# Mutating a minibinder against a Sphingomonas YbjN domain-containing protein

The surface our binder covers on this YbjN domain-containing protein from Sphingomonas takes in part of a helix, a stretch of strands with the turn between them, and a nearby loop. The binder has 64 residues and lays its second and third helices across that patch. All the structures and effects described here are computed, not measured.

Target: MIGTMMALVLGMQAAGAADLRQPGNVVSALQAAGYKAQLKLNKAGEPFIESATNGDSFTVDFYECDGLKDCKSMQFSSWYEKEPIFTPAVANEWNAKRRFLKVAVDSDGDMRQFLDATVVGGMSQAQFAEVVQWYSDMDAMFAAYLKEKREAAKGKVAGK

Starting binder: FVENMTNEEKIEYAVELFKGLYKEQGKEALQTVYEEVQDWGLDPAEQQELLDKFEEEYQILKKQ

Backbone model:
Amino acid sequence: MIGTMMALVLGMQAAGAADLRQPGNVVSALQAAGYKAQLKLNKAGEPFIESATNGDSFTVDFYECDGLKDCKSMQFSSWYEKEPIFTPAVANEWNAKRRFLKVAVDSDGDMRQFLDATVVGGMSQAQFAEVVQWYSDMDAMFAAYLKEKREAAKGKVAGK
Amino acid sequence: FVENMTNEEKIEYAVELFKGLYKEQGKEALQTVYEEVQDWGLDPAEQQELLDKFEEEYQILKKQ
Repeated sequence: MIGTMMALVLGMQAAGAADLRQPGNVVSALQAAGYKAQLKLNKAGEPFIESATNGDSFTVDFYECDGLKDCKSMQFSSWYEKEPIFTPAVANEWNAKRRFLKVAVDSDGDMRQFLDATVVGGMSQAQFAEVVQWYSDMDAMFAAYLKEKREAAKGKVAGK
Repeated sequence: FVENMTNEEKIEYAVELFKGLYKEQGKEALQTVYEEVQDWGLDPAEQQELLDKFEEEYQILKKQ
């Protein structure tokens, strides 16, 4: 009985110990961490992953690759369509106070949120799951932060 | 017809589709073929094998 339980644990760990430089292995790592994940190729033929957390879509993009594989880093990201409250000051206030997730207003006025991670030196399944959890927690916190900024803007218009 | 293939046969077939579309679409054929493959039931490791083979074939084709 104990040996059977140990064999099951080792089997799961072996299946999840894949090299996270490979986009297909990152798909499996996201699924193992409890997130949906769909591998896609963009028009340039580059892999990316579509996923979601907190009801929000996000992507994982790969960088420093040898073509379609052997990627040294990845970026979790999503964005909000432009709103009047999306100013450099609002983004900078967040960035000065919060770890992990950084934000910026782009040239179209959209609010971008992103988190970069390296896999150079090796990344375990547990490390990957922790990084995704950082992104997920901060996604929820940033959504709440923007809600507060929207409400503050409404109060100013209404005279309070 | 695809449902009767092994997953290795599906990967080989996808590579042949890419080869056949490359002259017309160039590297964009990768996206075109992969959009078809998404529903073929490959697991993530098999998806990675496909990416590896796409890269190998692209290196050959671009030297044409």

Every mutation is in the binder, and each candidate is built from and compared with the best design so far.

## Asp52Ala

Asp52, on the binder's third helix, forms a salt bridge with the target's Lys69. Is the alanine candidate predicted to bind more tightly or more loosely?

Result: Much more loosely. No reliable bound arrangement emerges, so there are no new contacts to read. Alanine may be too small and nonpolar for a spot beside a lysine, though that need not mean a charge is required.

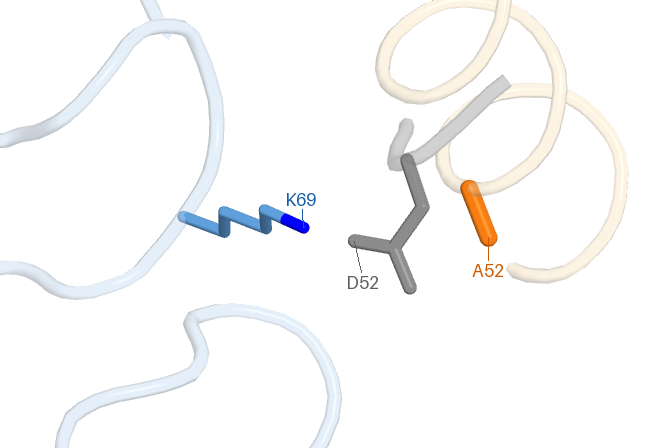
Asp52Ala beside the target's Lys69, with the old side chain in gray, the new one in orange and target residues in blue. Throughout, dashed lines are the polar contacts of just the one model drawn; the text follows the consensus of the predictions, so the two can differ.

## Asp39Ser

The binder's Asp39, on its second helix, makes no lasting contact with the target. Would serine hurt the predicted grip?

Result: No, binding should hold about steady. Serine does not engage the target either, which probably explains the indifference. We keep the starting design.

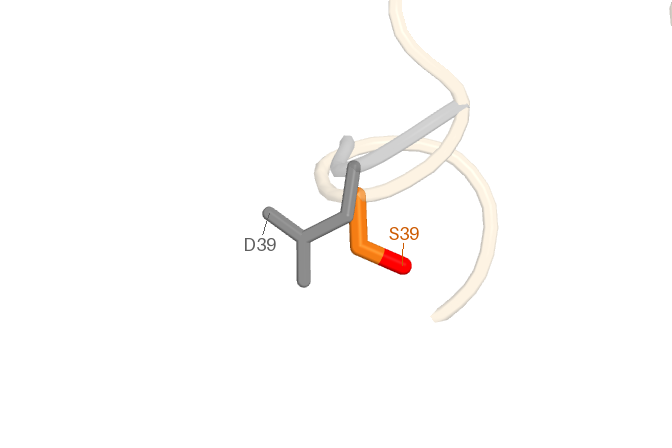
Asp39Ser, with no target residue near enough to draw.

## Glu55Asp

Glu55, on the third helix, rests against the target's Gly67 and hydrogen-bonds to the backbone of Leu68. Does shortening it to aspartate leave predicted binding unchanged?

Result: No, binding is expected to go up. Asp55 keeps the hydrogen bond and now lies against Leu68. Elsewhere, the binder's Tyr34 and Gln38 gain hydrogen bonds to the target's Leu39 backbone and Lys40, respectively. The shorter side chain may let the binder settle more comfortably. This becomes the best design so far.

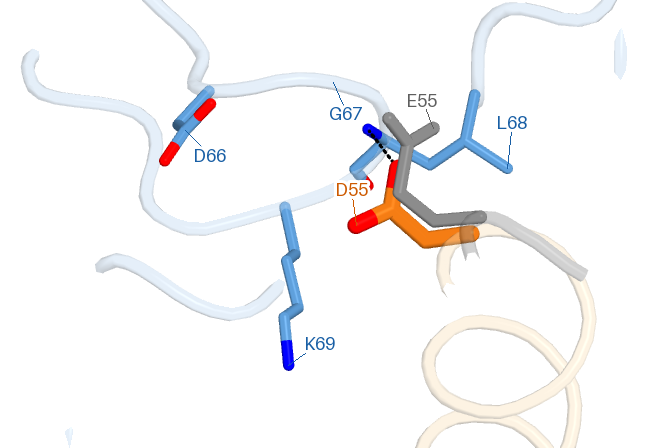
Glu55Asp beside the target's Asp66, Gly67, Leu68 and Lys69.

## Tyr34Met

Tyr34, on the second helix, covers the target's Leu39, Lys40 and Leu41 and hydrogen-bonds to the Leu39 backbone. Is methionine's predicted effect on affinity positive, negative or null?

Result: Essentially null. Met34 gives up the hydrogen bond but reaches all three strand residues, suggesting that a long, flexible, nonpolar chain can stand in for tyrosine. Tyr34 stays for now.

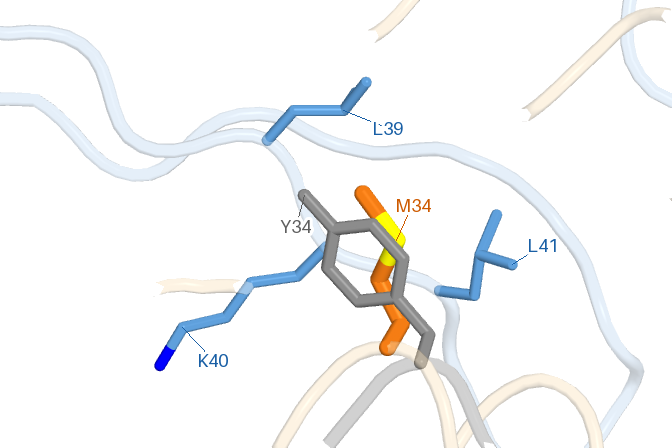
Tyr34Met against the target's Leu39, Lys40 and Leu41.

## Pro44Lys

Pro44, on the third helix, sits against Val27 in the target's helix. Is the lysine candidate predicted to bind less well than the best design so far?

Result: Yes, far less well. Lys44 leaves Val27 and only grazes the target's Gln31, while the binder's Tyr34 and Gln47 lose their packing against Leu39. A long, charged chain seems a poor substitute for proline's compact ring, so proline stays.

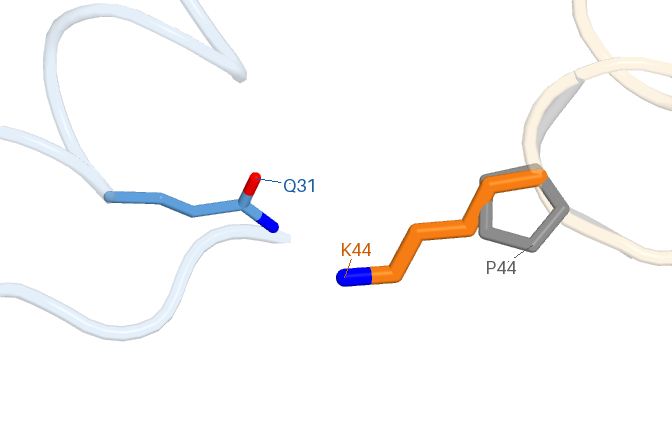
Pro44Lys near the target's Gln31, with the old binder overlaid on the new pose.

## Pro44Leu

This candidate replaces the same proline, which touches the target's Val27, with leucine. Would that be a predicted gain or loss for binding?

Result: A large loss. Leu44 touches both Val27 and Ser28, but the binder's Gln47 and Gln48 lose contact with the target's Leu39 and Gln22, respectively. Being nonpolar is apparently not enough. Proline's small size or its rigid backbone may be what positions this helix.

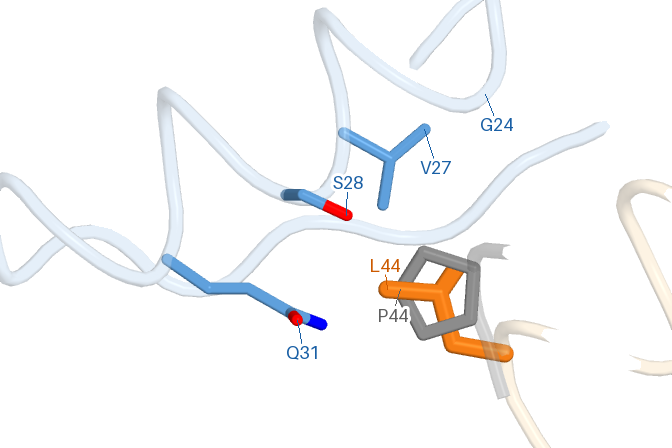
Pro44Leu beside the target's Gly24, Val27, Ser28 and Gln31.

## Tyr34Ile

Here isoleucine replaces the tyrosine that spans the target's Leu39, Lys40 and Leu41. Should we expect a tighter or a looser binder?

Result: Far looser, by prediction. Ile34 reaches only Leu41. Isoleucine branches right next to the backbone and probably cannot stretch along the strand as tyrosine and methionine do. We drop it.

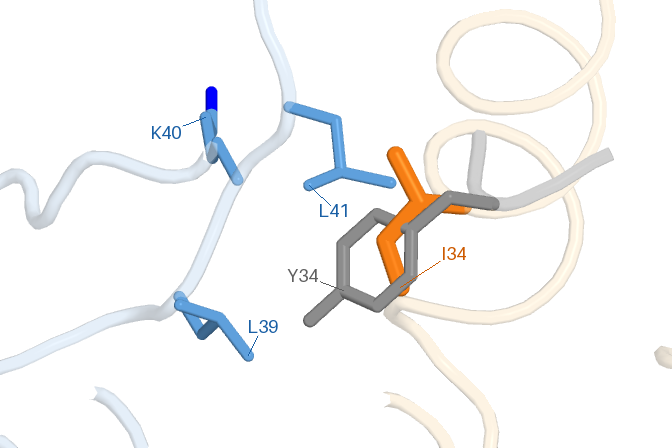
Tyr34Ile against the target's Leu39, Lys40 and Leu41.

## Pro44Glu/Gln48His

Pro44 touches the target's Val27. One turn along the binder's helix, Gln48 lies against the target's Gln22 and Gly24 and hydrogen-bonds to the Gly24 backbone. Would changing both hurt the predicted grip?

Result: Yes, binding should weaken. Glu44 hydrogen-bonds to the target's Gln31, and His48 touches Gly24 and Val27 without the backbone bond. Losing proline is a plausible cause, but the two effects cannot be separated. Neither mutation is kept.

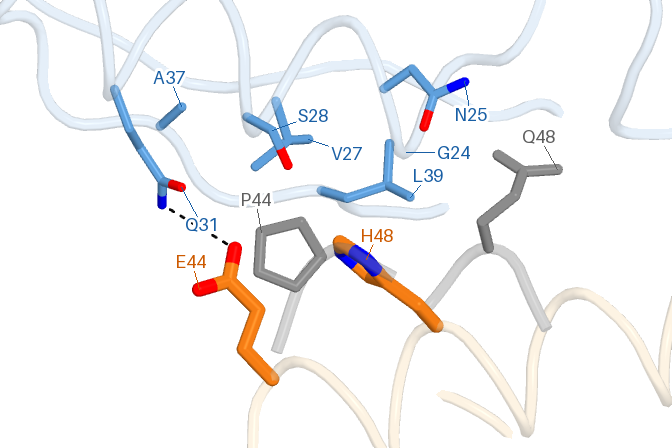
Pro44Glu/Gln48His near the target's Gly24, Val27, Ser28 and Gln31.

## Tyr34Phe

Phenylalanine removes only the hydroxyl from Tyr34, which covers the target's Leu39 through Leu41 and bonds to the Leu39 backbone. Does that leave predicted binding unchanged?

Result: No, the computed binding improves. Phe34 still covers all three residues. The binder's Gln38 trades its bond to Lys40 for bonds to the target's Gln38 and Leu39 backbone, and the binder's Lys27 bonds to the target's Ala44 backbone. The ring likely supplies the packing while glutamine takes over the polar role. Phe34 joins Asp55 in the best design so far.

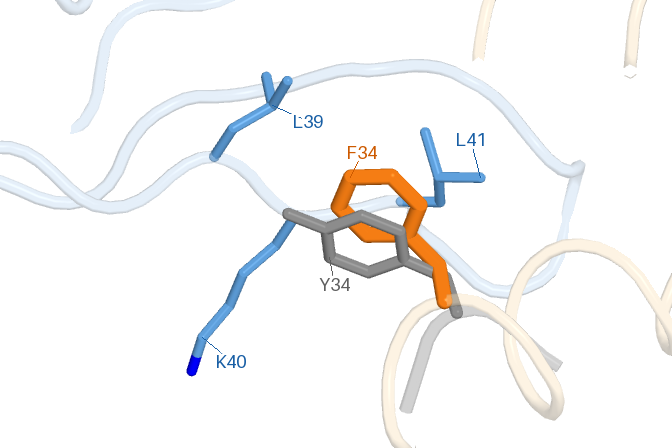
Tyr34Phe against the target's Leu39, Lys40 and Leu41.

## Gln48Leu/Phe54Tyr

On the third helix, Gln48 touches the target's Gln22 and bonds to the Gly24 backbone, while Phe54 leans on the target's Leu41. Is the pair's predicted effect positive, negative or null?

Result: Strongly negative. Leu48 touches the target's Gly24 and Leu39, but its side chain cannot hydrogen-bond. Tyr54 still meets Leu41, now bringing a hydroxyl to a nonpolar contact. Either change could be responsible, and both are discarded.

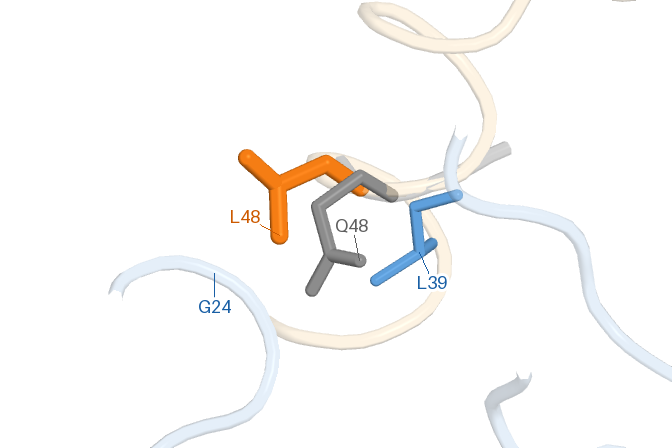
The Gln48Leu mutation near the target's Gly24 and Leu39, with the old binder overlaid on the new pose.

## Leu30Lys/Phe34Met

Leu30, on the second helix, touches the target's Gly45 and Leu68, and Phe34 covers Leu39 through Leu41. Is this candidate expected to bind less well?

Result: Yes, much less well in the prediction, which finds no dependable placement on the target. Methionine was tolerated at position 34 earlier, so suspicion falls on putting a charge in Leu30's nonpolar spot. Lysine is not tested alone, however, and giving up phenylalanine may contribute. We keep neither.

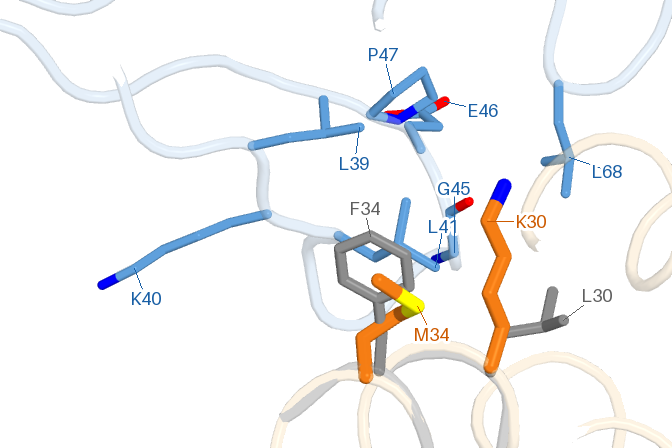
Leu30Lys/Phe34Met overlaid on the earlier design's pose, near the target's Leu39, Lys40, Leu41, Gly45 and Leu68.

## Asp55Leu

Asp55 lies against the target's Leu68 and hydrogen-bonds to its backbone. Would leucine be a predicted gain or loss?

Result: A loss. Leu55 touches Gly67 and Leu68 without the hydrogen bond, and the binder's Asp52 loses its salt bridge to Lys69. This loop, with its exposed backbone and charged residues, probably prefers a polar neighbor. Asp55 stays.

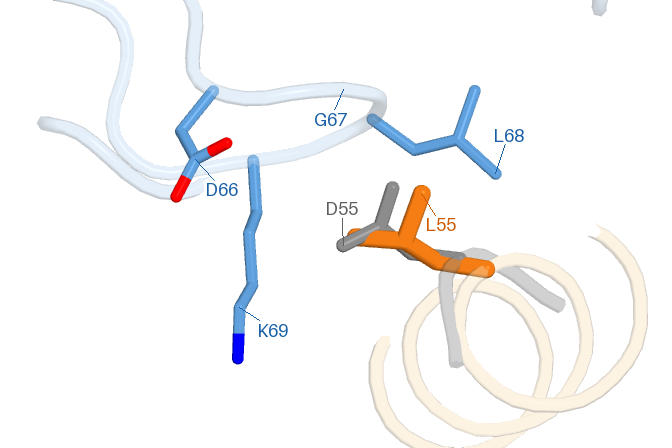
Asp55Leu beside the target's Asp66, Gly67, Leu68 and Lys69.

## Leu30Ile

Leu30 bridges the target's Gly45 and Leu68, and isoleucine has the same atoms with the branch moved. Is the predicted binding tighter or looser?

Result: Much looser. Ile30 keeps Leu68 but misses Gly45, and the binder's Leu51 and Phe54 lose contact with the target's Pro23 and Leu41, respectively. Shape seems to matter here as well as hydrophobicity, so leucine remains.

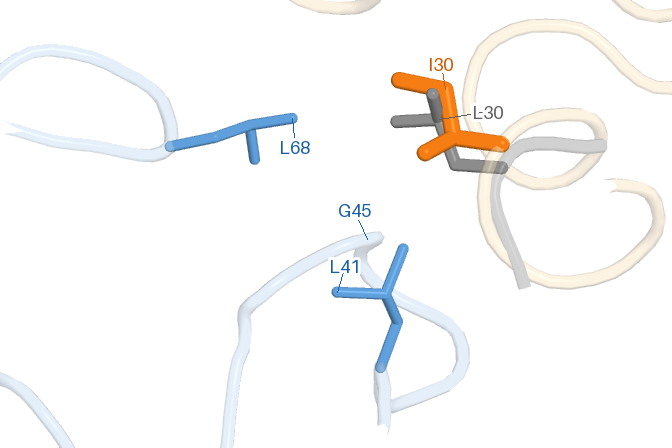
Leu30Ile near the target's Leu41, Gly45 and Leu68.

## Gln48Asn

Gln48 touches the target's Gln22 and Gly24 and bonds to the Gly24 backbone. Would the shorter asparagine hurt the predicted grip?

Result: No, binding should stay about the same. Asn48 preserves the Gly24 bond and adds one to the target's Asn25, while the binder's Asp55 loses its bond to Leu68. Either amide seems able to serve this site. With no clear gain, Gln48 stays.

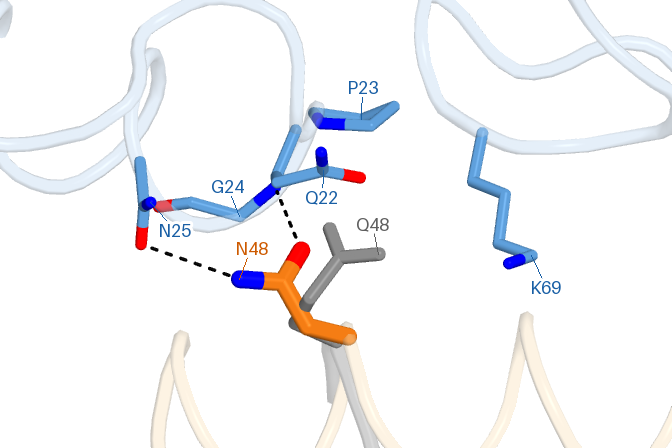
Gln48Asn near the target's Gln22, Gly24 and Asn25.

## Phe34Leu

Phe34 lays its ring along the target's Leu39, Lys40 and Leu41. Does leucine leave predicted binding unchanged?

Result: No, the computed binding drops sharply. Leu34 touches the same three residues, so its own contacts do not explain the drop, although the binder's Leu30 loses Gly45. A short, branched chain may fill the space less well than a ring or methionine. Phe34 stays.

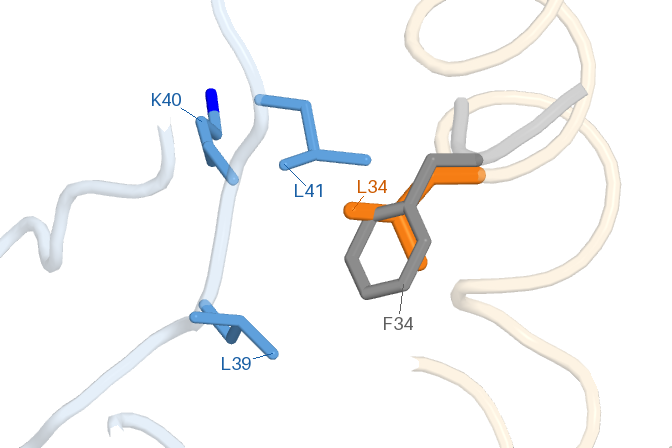
Phe34Leu against the target's Leu39, Lys40 and Leu41.

## Asp52Asn/Gln59Asn

Asp52 forms the salt bridge with the target's Lys69, while Gln59, farther along the third helix, has no stable target contact. Is the pair's predicted effect positive, negative or null?

Result: Positive. Asn52 only brushes Lys69, and Asn59 stays clear of the target. The binder's Pro44 and Leu51 gain contact with the target's Gly24 and Leu68, respectively, but Asp55 loses its backbone bond and sits near the like-charged target Asp66.

These contacts do not clearly explain the gain, and neither mutation can be credited alone. The salt bridge does appear dispensable in this setting. Both mutations enter the best design so far.

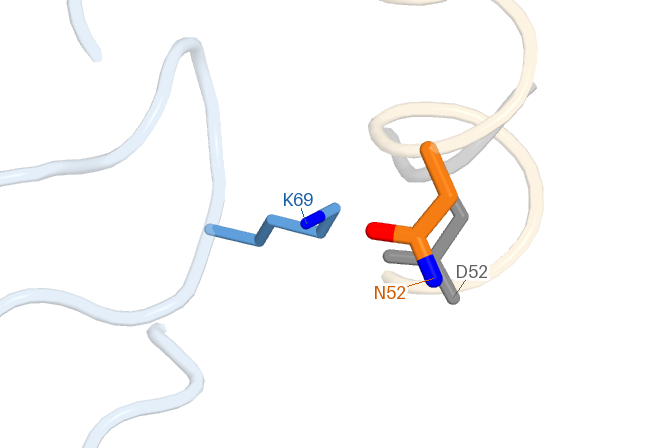
The Asp52Asn mutation beside the target's Lys69.

## Phe34Leu

With both asparagines in place, Phe34 still covers the target's Leu39, Lys40 and Leu41. Is the leucine candidate predicted to bind less well in this setting?

Result: Yes, far less well. Leu34 now misses Leu39, and the binder's Leu30 again loses Gly45. The repeat supports the inference that leucine fits this strand poorly, and phenylalanine is retained.

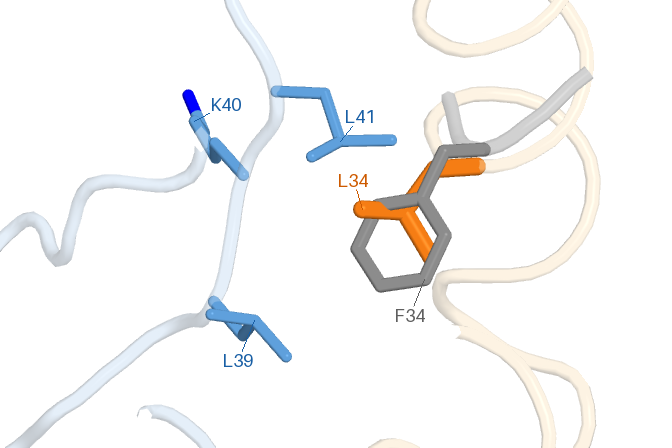
Phe34Leu near the target's Leu39, Lys40 and Leu41.

## The final design

The best design overall carries Tyr34Phe/Asp52Asn/Glu55Asp/Gln59Asn. It is predicted to bind far better than the starting design, with a confidently modelled interface.

Final binder: FVENMTNEEKIEYAVELFKGLYKEQGKEALQTVFEEVQDWGLDPAEQQELLNKFDEEYNILKKQ

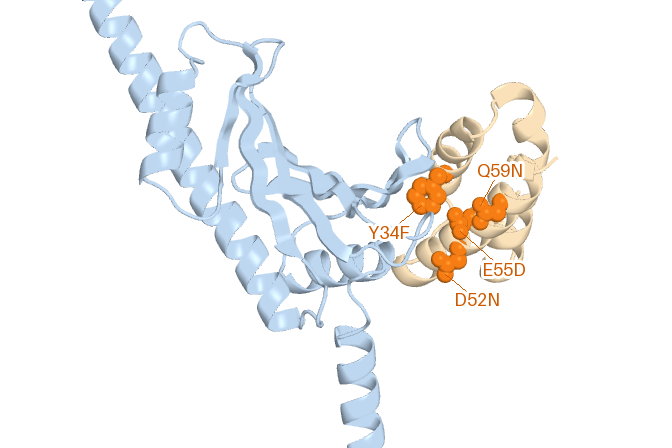
The final complex, with the target in pale blue, the binder in pale orange and the side chains that differ from the start as orange spheres.

## What this target wants

The predictions favor nonpolar cover for the target's Leu39 to Leu41 strand. Phenylalanine does best at binder position 34, with tyrosine and methionine behind it. The binder's Leu51 and Phe54 also press on Leu41, while its Gln31 and Gln38 hydrogen-bond to the strand's backbone, though none of these four is tested alone.

On either side, the predictions favor leucine at binder position 30, against the target's Gly45, and proline at 44, against Gly24 and Val27. The polar edge suits an amide at 48, for the Gly24 backbone, and a short polar residue, aspartate, at 55 beside Leu68. Position 52 seems to need a polar side chain, but not necessarily a charged one.

The predictions argue against leucine or isoleucine at 34, isoleucine at 30, replacing Pro44, alanine at 52 and leucine at 55. On this surface, a nonpolar side chain appears to help only where its shape fits.